# A nanobody against a Ner winged helix-turn-helix protein

This site poses a problem of mixed chemistry. Acidic side chains, a few lysines and several nonpolar residues lie close together on helices and loops, and a binder has to cover that surface without leaving buried charges unpaired. The target was a Ner winged helix-turn-helix DNA-binding domain-containing protein from Alphaproteobacteria, and the sequence used may be one domain of it.

Target sequence: MPYSTTRTCNAHPEDVKAEVRKKVGSMAALARQHGVSDSVVRAALIRPQPTGNAIIAECLDVPLHAIWPEWYGEDDKRIFPKSTDKA

Starting nanobody: EVQLVESGGGLVQPGGSLRLSCAASGFTLRYYSMSWVRQAPGKGLEWIGRIRRSGITDYNPSLKSLVTISRDNSKNTLYLQMNSLRAEDTATYYCATLPELESFYVESYWGQGTTVTVSS

Predicted complex (target, then binder):
């Protein structure tokens, strides 16, 4: 359908977590499969964490921007905030 | 705009082989799990298999020995190799992105299909 749009807001962390649970059992199991700490995949639910975001997207078999369109553009490259006062 | 265009269908004799192509434009194919699906005349959709973002393939067990899914990321193209074709493999073959998510929406994209007829 040519006029259907992708979401413009990030998926809710609990919805992402639910999909991970359906695929691999838990966020902890996902972290174990990739040899990372639980905190890497859990942080990825609430902020840009490239390693954890990539692990989750691989698990769900969708692009990064399909989960987190606020953080990743259609090319799956990170969208950075406008250069402003983040000293 | 996102487009998936299948090609390579046609008439083939039983026992023959055929390779279908699916050219993607408007998005980068390697970021998606890509599936092949077929629909025989008068029948429902039958999932053939997929190639995941990782490159790992999963197949419908009933078709596993007859098909191979591959992709060429430099050409943004997905392939379906079919061997030992039988009359029951006559169908329209589609490539698609088929998100298997229930908790939030991700758009699905489908090609127009290419028709394979297996007839002696």
């Amino acid at each position: 359908m040519p006029y259907s749009t992708t979401r413009t807001c990030n998926a809710h962390p609990e919805d992402v977590k639910a999909e991970v649970r359906k695929k691999v059992g838990s966020m902890a199991a996902l972290a174990r499969q990739h040899g990372v700490s639980d905190s890497v995949v859990r942080a990825a639910l609430i902020r840009p964490q490239p390693t954890g975001n990539a692990i989750i997207a691989e698990c769900l078999d969708v692009p990064l921007h399909a989960i987190w369109p606020e953080w990743y553009g259609e090319d799956d490259k990170r969208i950075f905030p406008k250069s402003t006062d983040k000293a | 705009e996102v487009q998936l265009v299948e090609s390579g269908g046609g008439l083939v004799q039983p026992g023959g082989s055929l390779r279908l192509s699916c050219a993607a434009s408007g998005f980068t194919l390697r970021y998606y799990s890509m599936s092949w699906v077929r629909q025989a005349p008068g029948k429902g959709l039958e999932w053939i298999g997929r190639i995941r973002r990782s490159g790992i393939t999963d197949y419908n067990p009933s078709l596993k020995s007859l098909v191979t899914i591959s992709r060429d990321n430099s050409k943004n193209t997905l392939y379906l190799q079919m061997n030992s074709l039988r009359a029951e493999d006559t169908a329209t073959y589609y490539c698609a992105t088929l998100p298997e998510l229930e908790s939030f929406y991700v758009e699905s994209y489908w090609g127009q299909g290419t028709t394979v007829t297996v007839s002696s």

All structures and effects on binding were computed rather than measured, with each outcome reflecting a prediction model's judgment of the interface. Each variant was made from, and compared with, the best design so far, called the parent. Numbering is sequential along each chain rather than by an antibody scheme. Residues belong to the binder unless marked as the target's.

## 1. R53N+S103K+V106I

With R53N+S103K+V106I, the modelled interface deteriorated sharply. In the parent, R53 in CDR2 formed a salt bridge with target E58, while in CDR3, S103 hydrogen-bonded to target E19 and V106 rested against target A66. The variant could not be placed reliably, so its contacts were unknown. Losing arginine's charge and crowding the serine's position were both plausible causes.

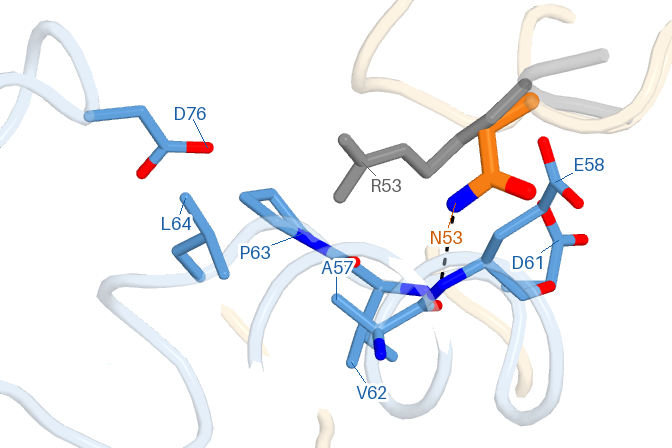
R53N near target E58, D61 and D76, with the old side chain gray, the new one orange and target residues blue. These views use one predicted model apiece and draw its polar contacts as dashes; the text goes by what most predictions agree on, which may be fewer bonds.

## 2. R53N+S103Q

R53N+S103Q was far less likely to bind, by the model. N53 kept the hydrogen bonds to target D61 and V62 but lost the salt bridge to target E58. Q103 retained a side-chain hydrogen bond to target E19 and gained a backbone bond to target R7, yet the backbones of residues 102 and 103 both let go of target E19. The longer side chain may have unsettled this stretch of CDR3.

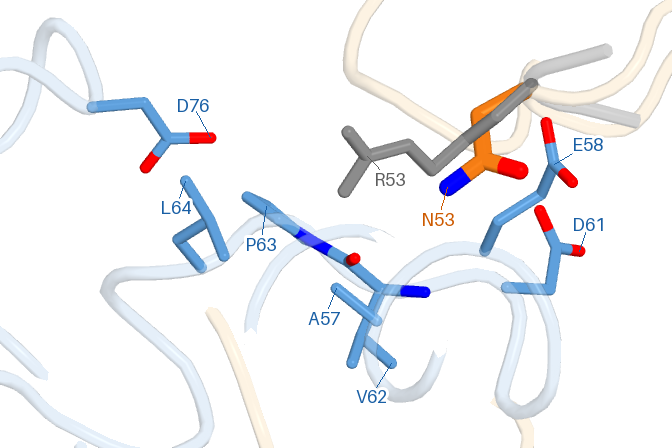
R53N beside target E58, D61 and V62.

## 3. Y32R+E100Q+E107R

The modelled interface deteriorated with Y32R+E100Q+E107R. R32 in CDR1 still lay against target P63, and position 107 remained peripheral. Q100 exchanged a backbone hydrogen bond to target K23 for contact with target D61. Nearby, E102 lost its bonds to target E19 and K22, although R53 gained a salt bridge to target D76. Adding positive charge was evidently not enough to suit this acidic surface.

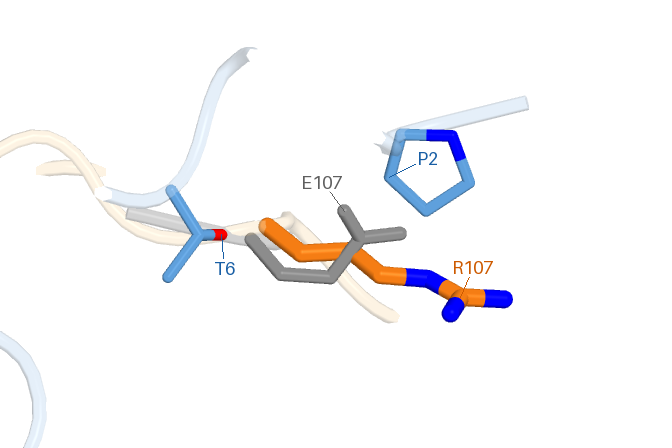
E107R near target P2 and T6, with the old binder laid onto the new pose.

## 4. Y31R+R53P+Y109R

Y31R+R53P+Y109R made predicted binding much less likely. Y31 in CDR1 had leaned on target D76, and Y109 had only grazed target T6. No dependable arrangement emerged for the variant. Proline at 53 was a reasonable suspect, since it removed both arginine's charge and a backbone hydrogen-bond donor beside target D61.

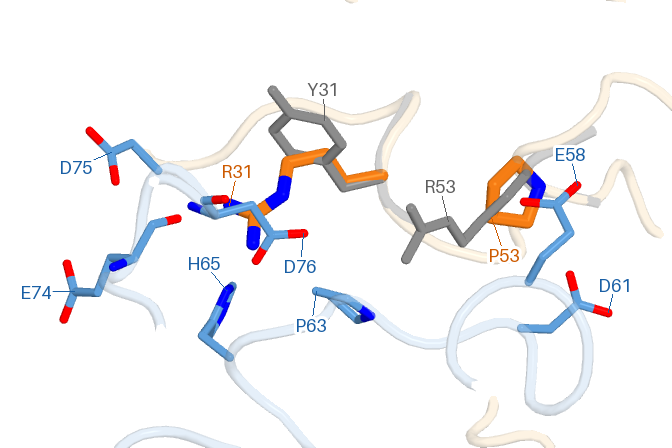
R53P and Y31R near target E58, D61 and D76, with the variant laid onto the earlier design's pose.

## 5. R53W+L101F

The model judged R53W+L101F far less likely to bind and could not settle on a complex. In the parent, L101 in CDR3 fitted among target E19, L60 and V62. Phenylalanine kept the hydrophobic character but may have fitted that space poorly, while tryptophan could not replace the salt bridge of R53.

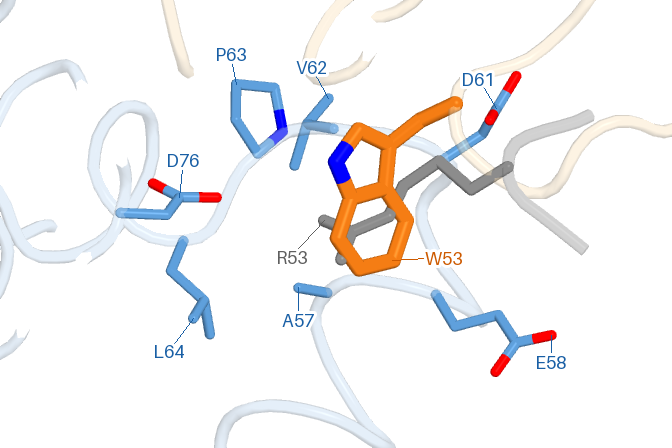
R53W alongside target E58, D61 and P63.

## 6. L101Y+Y109H

A large deterioration of the modelled interface followed L101Y+Y109H. The new contacts could not be established, but Y109 had scarcely engaged the target, which put more suspicion on position 101. A rigid aromatic ring may not fit where leucine met target L60 and V62.

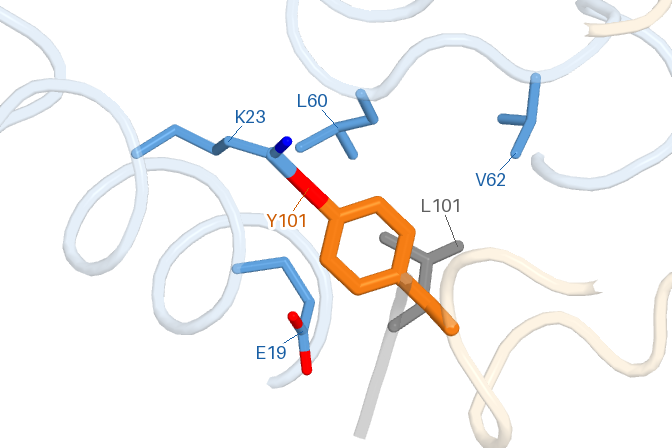
L101Y among target E19, K23, L60 and V62.

## 7. L29F+V106P

L29F+V106P was much less likely to bind in the prediction, and its placement was uncertain. L29 had made no consistent target contact, so phenylalanine there may have acted through the shape of CDR1. Proline could likewise have distorted CDR3 where V106 met target A66. The contacts could not distinguish these possibilities.

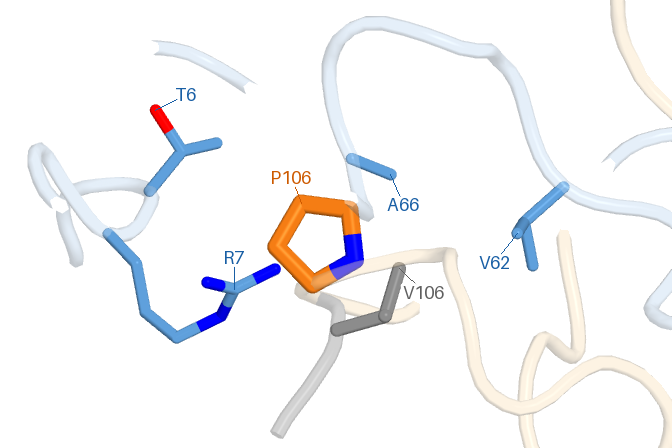
V106P near target V62 and A66, with the variant laid onto the earlier design's pose.

## 8. Y31L+Y105R+V106I

With Y31L+Y105R+V106I, the modelled interface improved, and all three mutations were carried forward. L31 touched target D75 as well as D76, and I106 reached beyond target A66 to target Y3 and V62. R53 added contact with target V62 and a salt bridge to target D76.

These gains apparently outweighed two losses: position 105 gave up its backbone hydrogen bond to target R7, and F104 lost contact with target L60. No single mutation could be credited.

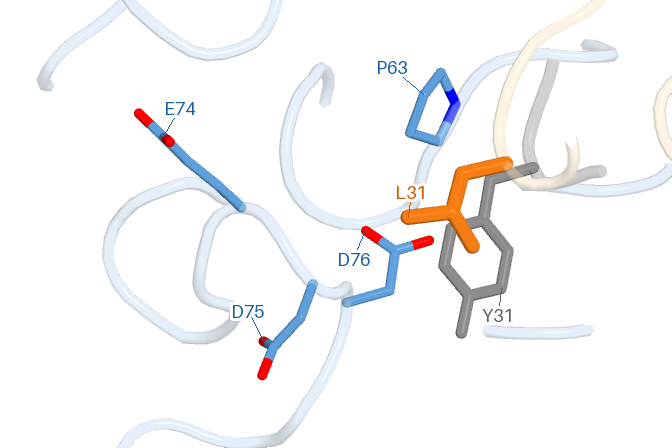
Y31L next to target P63, D75 and D76.

## 9. Y32W+I106V

Y32W+I106V was more likely to bind, by the model, and became the parent, retaining L31 and R105. In the previous parent, Y32 had contacted target P2, Y3, P63 and H65, with a hydrogen bond to the histidine. W32 kept only target P63. The restored V106 touched only target A66, while F104 regained target L60.

Both mutated positions thus contacted less of the target, so their contacts did not explain the gain. Better seating of F104 was one possibility.

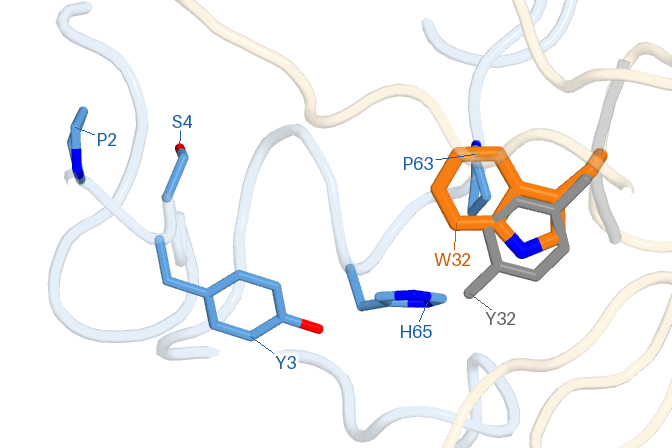
Y32W with target P2, Y3, P63 and H65.

## 10. W32P+S54F+E102D

The modelled interface deteriorated severely with W32P+S54F+E102D, leaving no trustworthy pose. W32 had covered target P63, S54 had brushed target E58, and E102 had paired with target K22. Proline might have bent CDR1, phenylalanine might have crowded CDR2, and aspartate shortened the reach of the charge, but these effects were not separable.

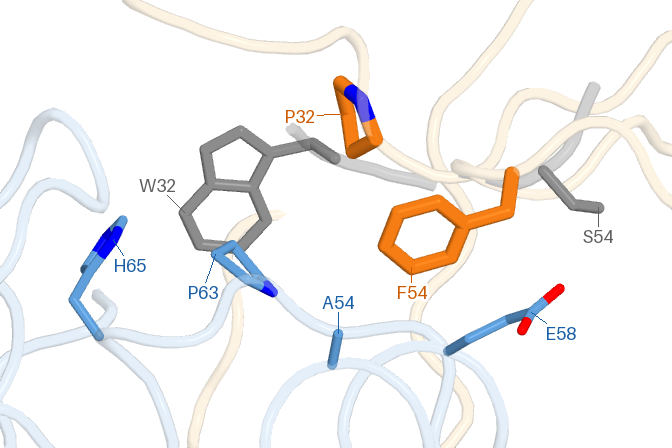
S54F and W32P near target E58, P63 and H65.

## 11. S33N+S103E

S33N+S103E lowered the predicted likelihood of binding. N33 kept a hydrogen bond to target D61, but residues 33, 52 and 53 stopped nestling against that aspartate, and R53 lost its backbone bond to it. E103 gained a salt bridge to target K22, yet lost serine's side-chain hydrogen bond to target E19 and sat close to target D15. Repulsion between acids and a looser hold on target D61 could each have contributed.

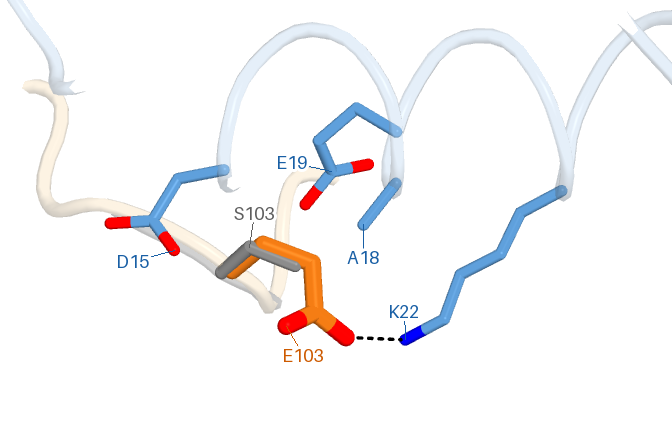
S103E facing target D15, A18, E19 and K22.

## 12. W32I+R53V

By the model, W32I+R53V was far less likely to bind. The pose shifted, with I32 against target V62 and P63 and V53 against target E58. Gone were arginine's hydrogen bonds to target D61 and V62 and its salt bridge to target D76, along with the contacts of L31. This suggested that R53 helped hold both CDR1 and CDR2 in register on the target.

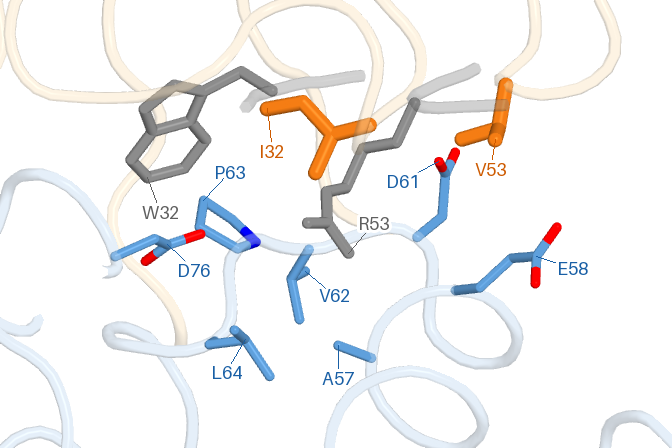
R53V and W32I around target E58, D61, V62, P63 and D76.

## 13. L31W+E102A+F104M

L31W+E102A+F104M caused a steep deterioration in the modelled interface. W31 kept leucine's partners, whereas A102 lost the salt bridge to target K22. M104 occupied phenylalanine's site but no longer reached target L60. S103 and V106 also lost contact with target D15 and A66, respectively, and a new salt bridge from R52 to target D61 did not compensate. Flexible methionine may have supported CDR3 less well than the broad ring.

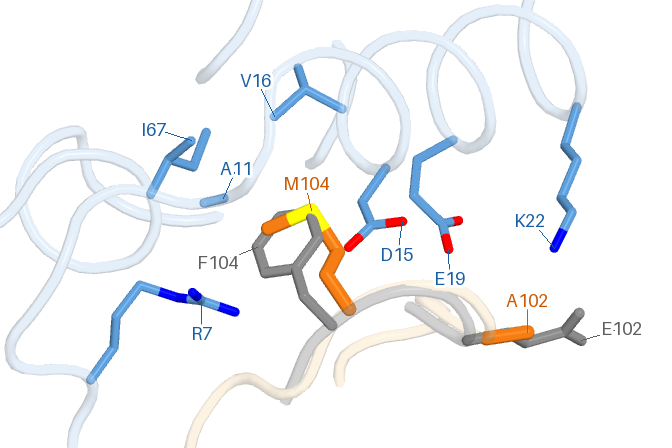
F104M and E102A with target V16, E19, K22 and I67.

## 14. R52G+E102D+R105W

Predicted binding became much less likely with R52G+E102D+R105W. Glycine left little of the contact between R52 and target D61. D102 still paired with target K22, but lost the backbone bond to target E19 and brought its own negative charge near that glutamate. E100 also lost its bond to target K23. W105 found no steady partner at an already marginal position, so the other two mutations offered the clearer explanation.

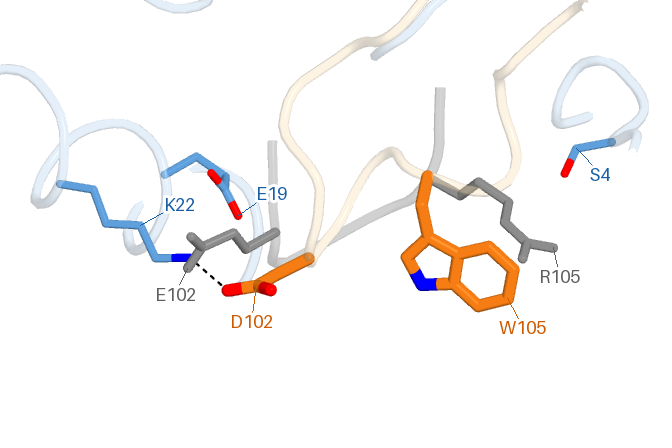
R105W and E102D with target S4, E19 and K22.

## 15. E100Q+E102Q+R105H

E100Q+E102Q+R105H left the modelled interface essentially unchanged, and the parent was kept. Q100 and Q102 preserved the backbone hydrogen bonds to target K23 and E19, and Q102 replaced the salt bridge to target K22 with a hydrogen bond. H105 stayed at the fringe. Negative charge at 100 and 102 therefore seemed dispensable here, with side-chain length and hydrogen bonding maintained.

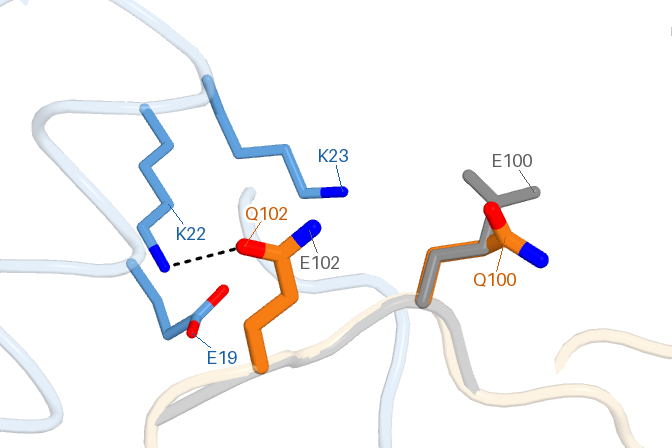
E102Q and E100Q beside target E19, K22 and K23.

## 16. R53Y+L101K

The model rated R53Y+L101K far less likely to bind and gave no reliable placement. Tyrosine could not reproduce the ion pair between R53 and target D76. Lysine at 101 might have complemented target E19, but it would also have carried a charge toward the nonpolar target residues L60 and V62, probably at a cost.

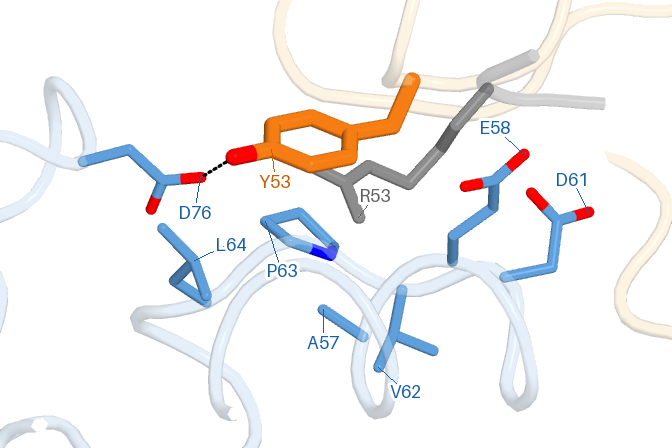
R53Y near target D61, V62, P63 and D76.

## 17. L31Y+L101G

With L31Y+L101G, the modelled interface deteriorated greatly, and the complex was too uncertain to interpret. Tyrosine at 31 had been compatible with the starting pose, making glycine the likelier cause. It removed the side chain that met target E19, L60 and V62 and may also have made CDR3 more flexible.

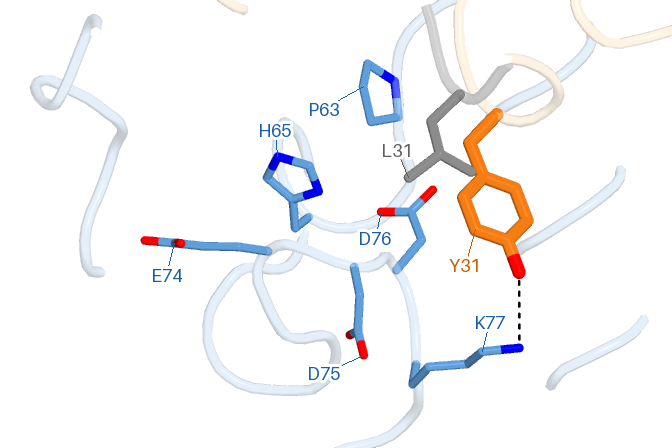
L31Y alongside target P63, D75 and D76.

## 18. L31D+V106I

L31D+V106I was less likely to bind, according to the model. D31 kept contact with target P63 but lost leucine's packing against target D75 and D76, instead placing a negative charge near the latter. I106 reached target V62, while L101 lost it. Because isoleucine had been part of an improvement in variant 8, repulsion at 31 was the more natural reading, though it was not isolated.

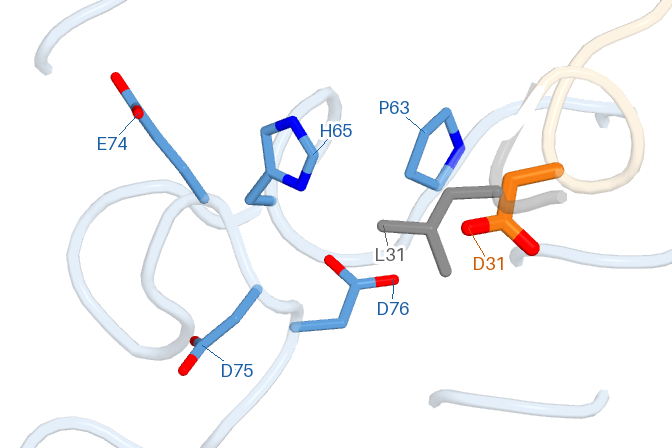
L31D next to target P63, E74, D75 and D76.

## The resulting design

The best design was variant 9, which differed from the start by Y31L+Y32W+Y105R. The model placed it confidently and judged it more likely to bind than the starting nanobody.

Final sequence: EVQLVESGGGLVQPGGSLRLSCAASGFTLRLWSMSWVRQAPGKGLEWIGRIRRSGITDYNPSLKSLVTISRDNSKNTLYLQMNSLRAEDTATYYCATLPELESFRVESYWGQGTTVTVSS

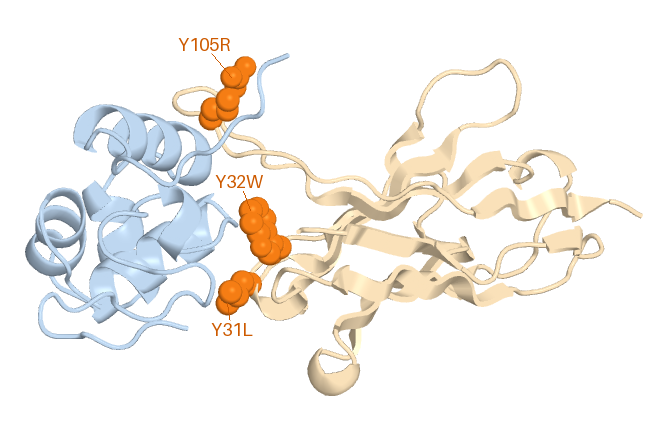
The whole final complex, with the target pale blue, the binder pale orange and side chains that differ from the start as orange spheres.

## What this target wants from a binder

The predictions favored a hold on two neighboring patches, although mutations always came in groups and preferences at single positions remain inferences. On the target's loops, they favored arginine at 53, bonding to target D61, V62 and D76, with S33 and R52 also meeting target D61. Every variant that replaced R53 fared far worse. Hydrophobic L31 and W32 completed this patch around target P63.

On the target's helices, the predictions favored leucine at 101 against target L60 and V62, and phenylalanine at 104 among target A11, V16, L60 and I67, with valine at 106 on target A66. A small hydrogen-bonding serine suited 103, beside target E19. Glutamate or glutamine at 102 could reach target K22 while keeping the backbone bond to target E19. Position 105 made little contact in the best design.

The predictions argued against aromatic, charged or absent side chains at 101, larger residues at 103, and prolines at 32, 53 or 106. They also disfavored acids placed beside the target's own, as with aspartate at 31 or 102 and glutamate at 103. Despite the site's acidity, local fit and well-placed hydrogen bonds appeared to matter more than overall positive charge.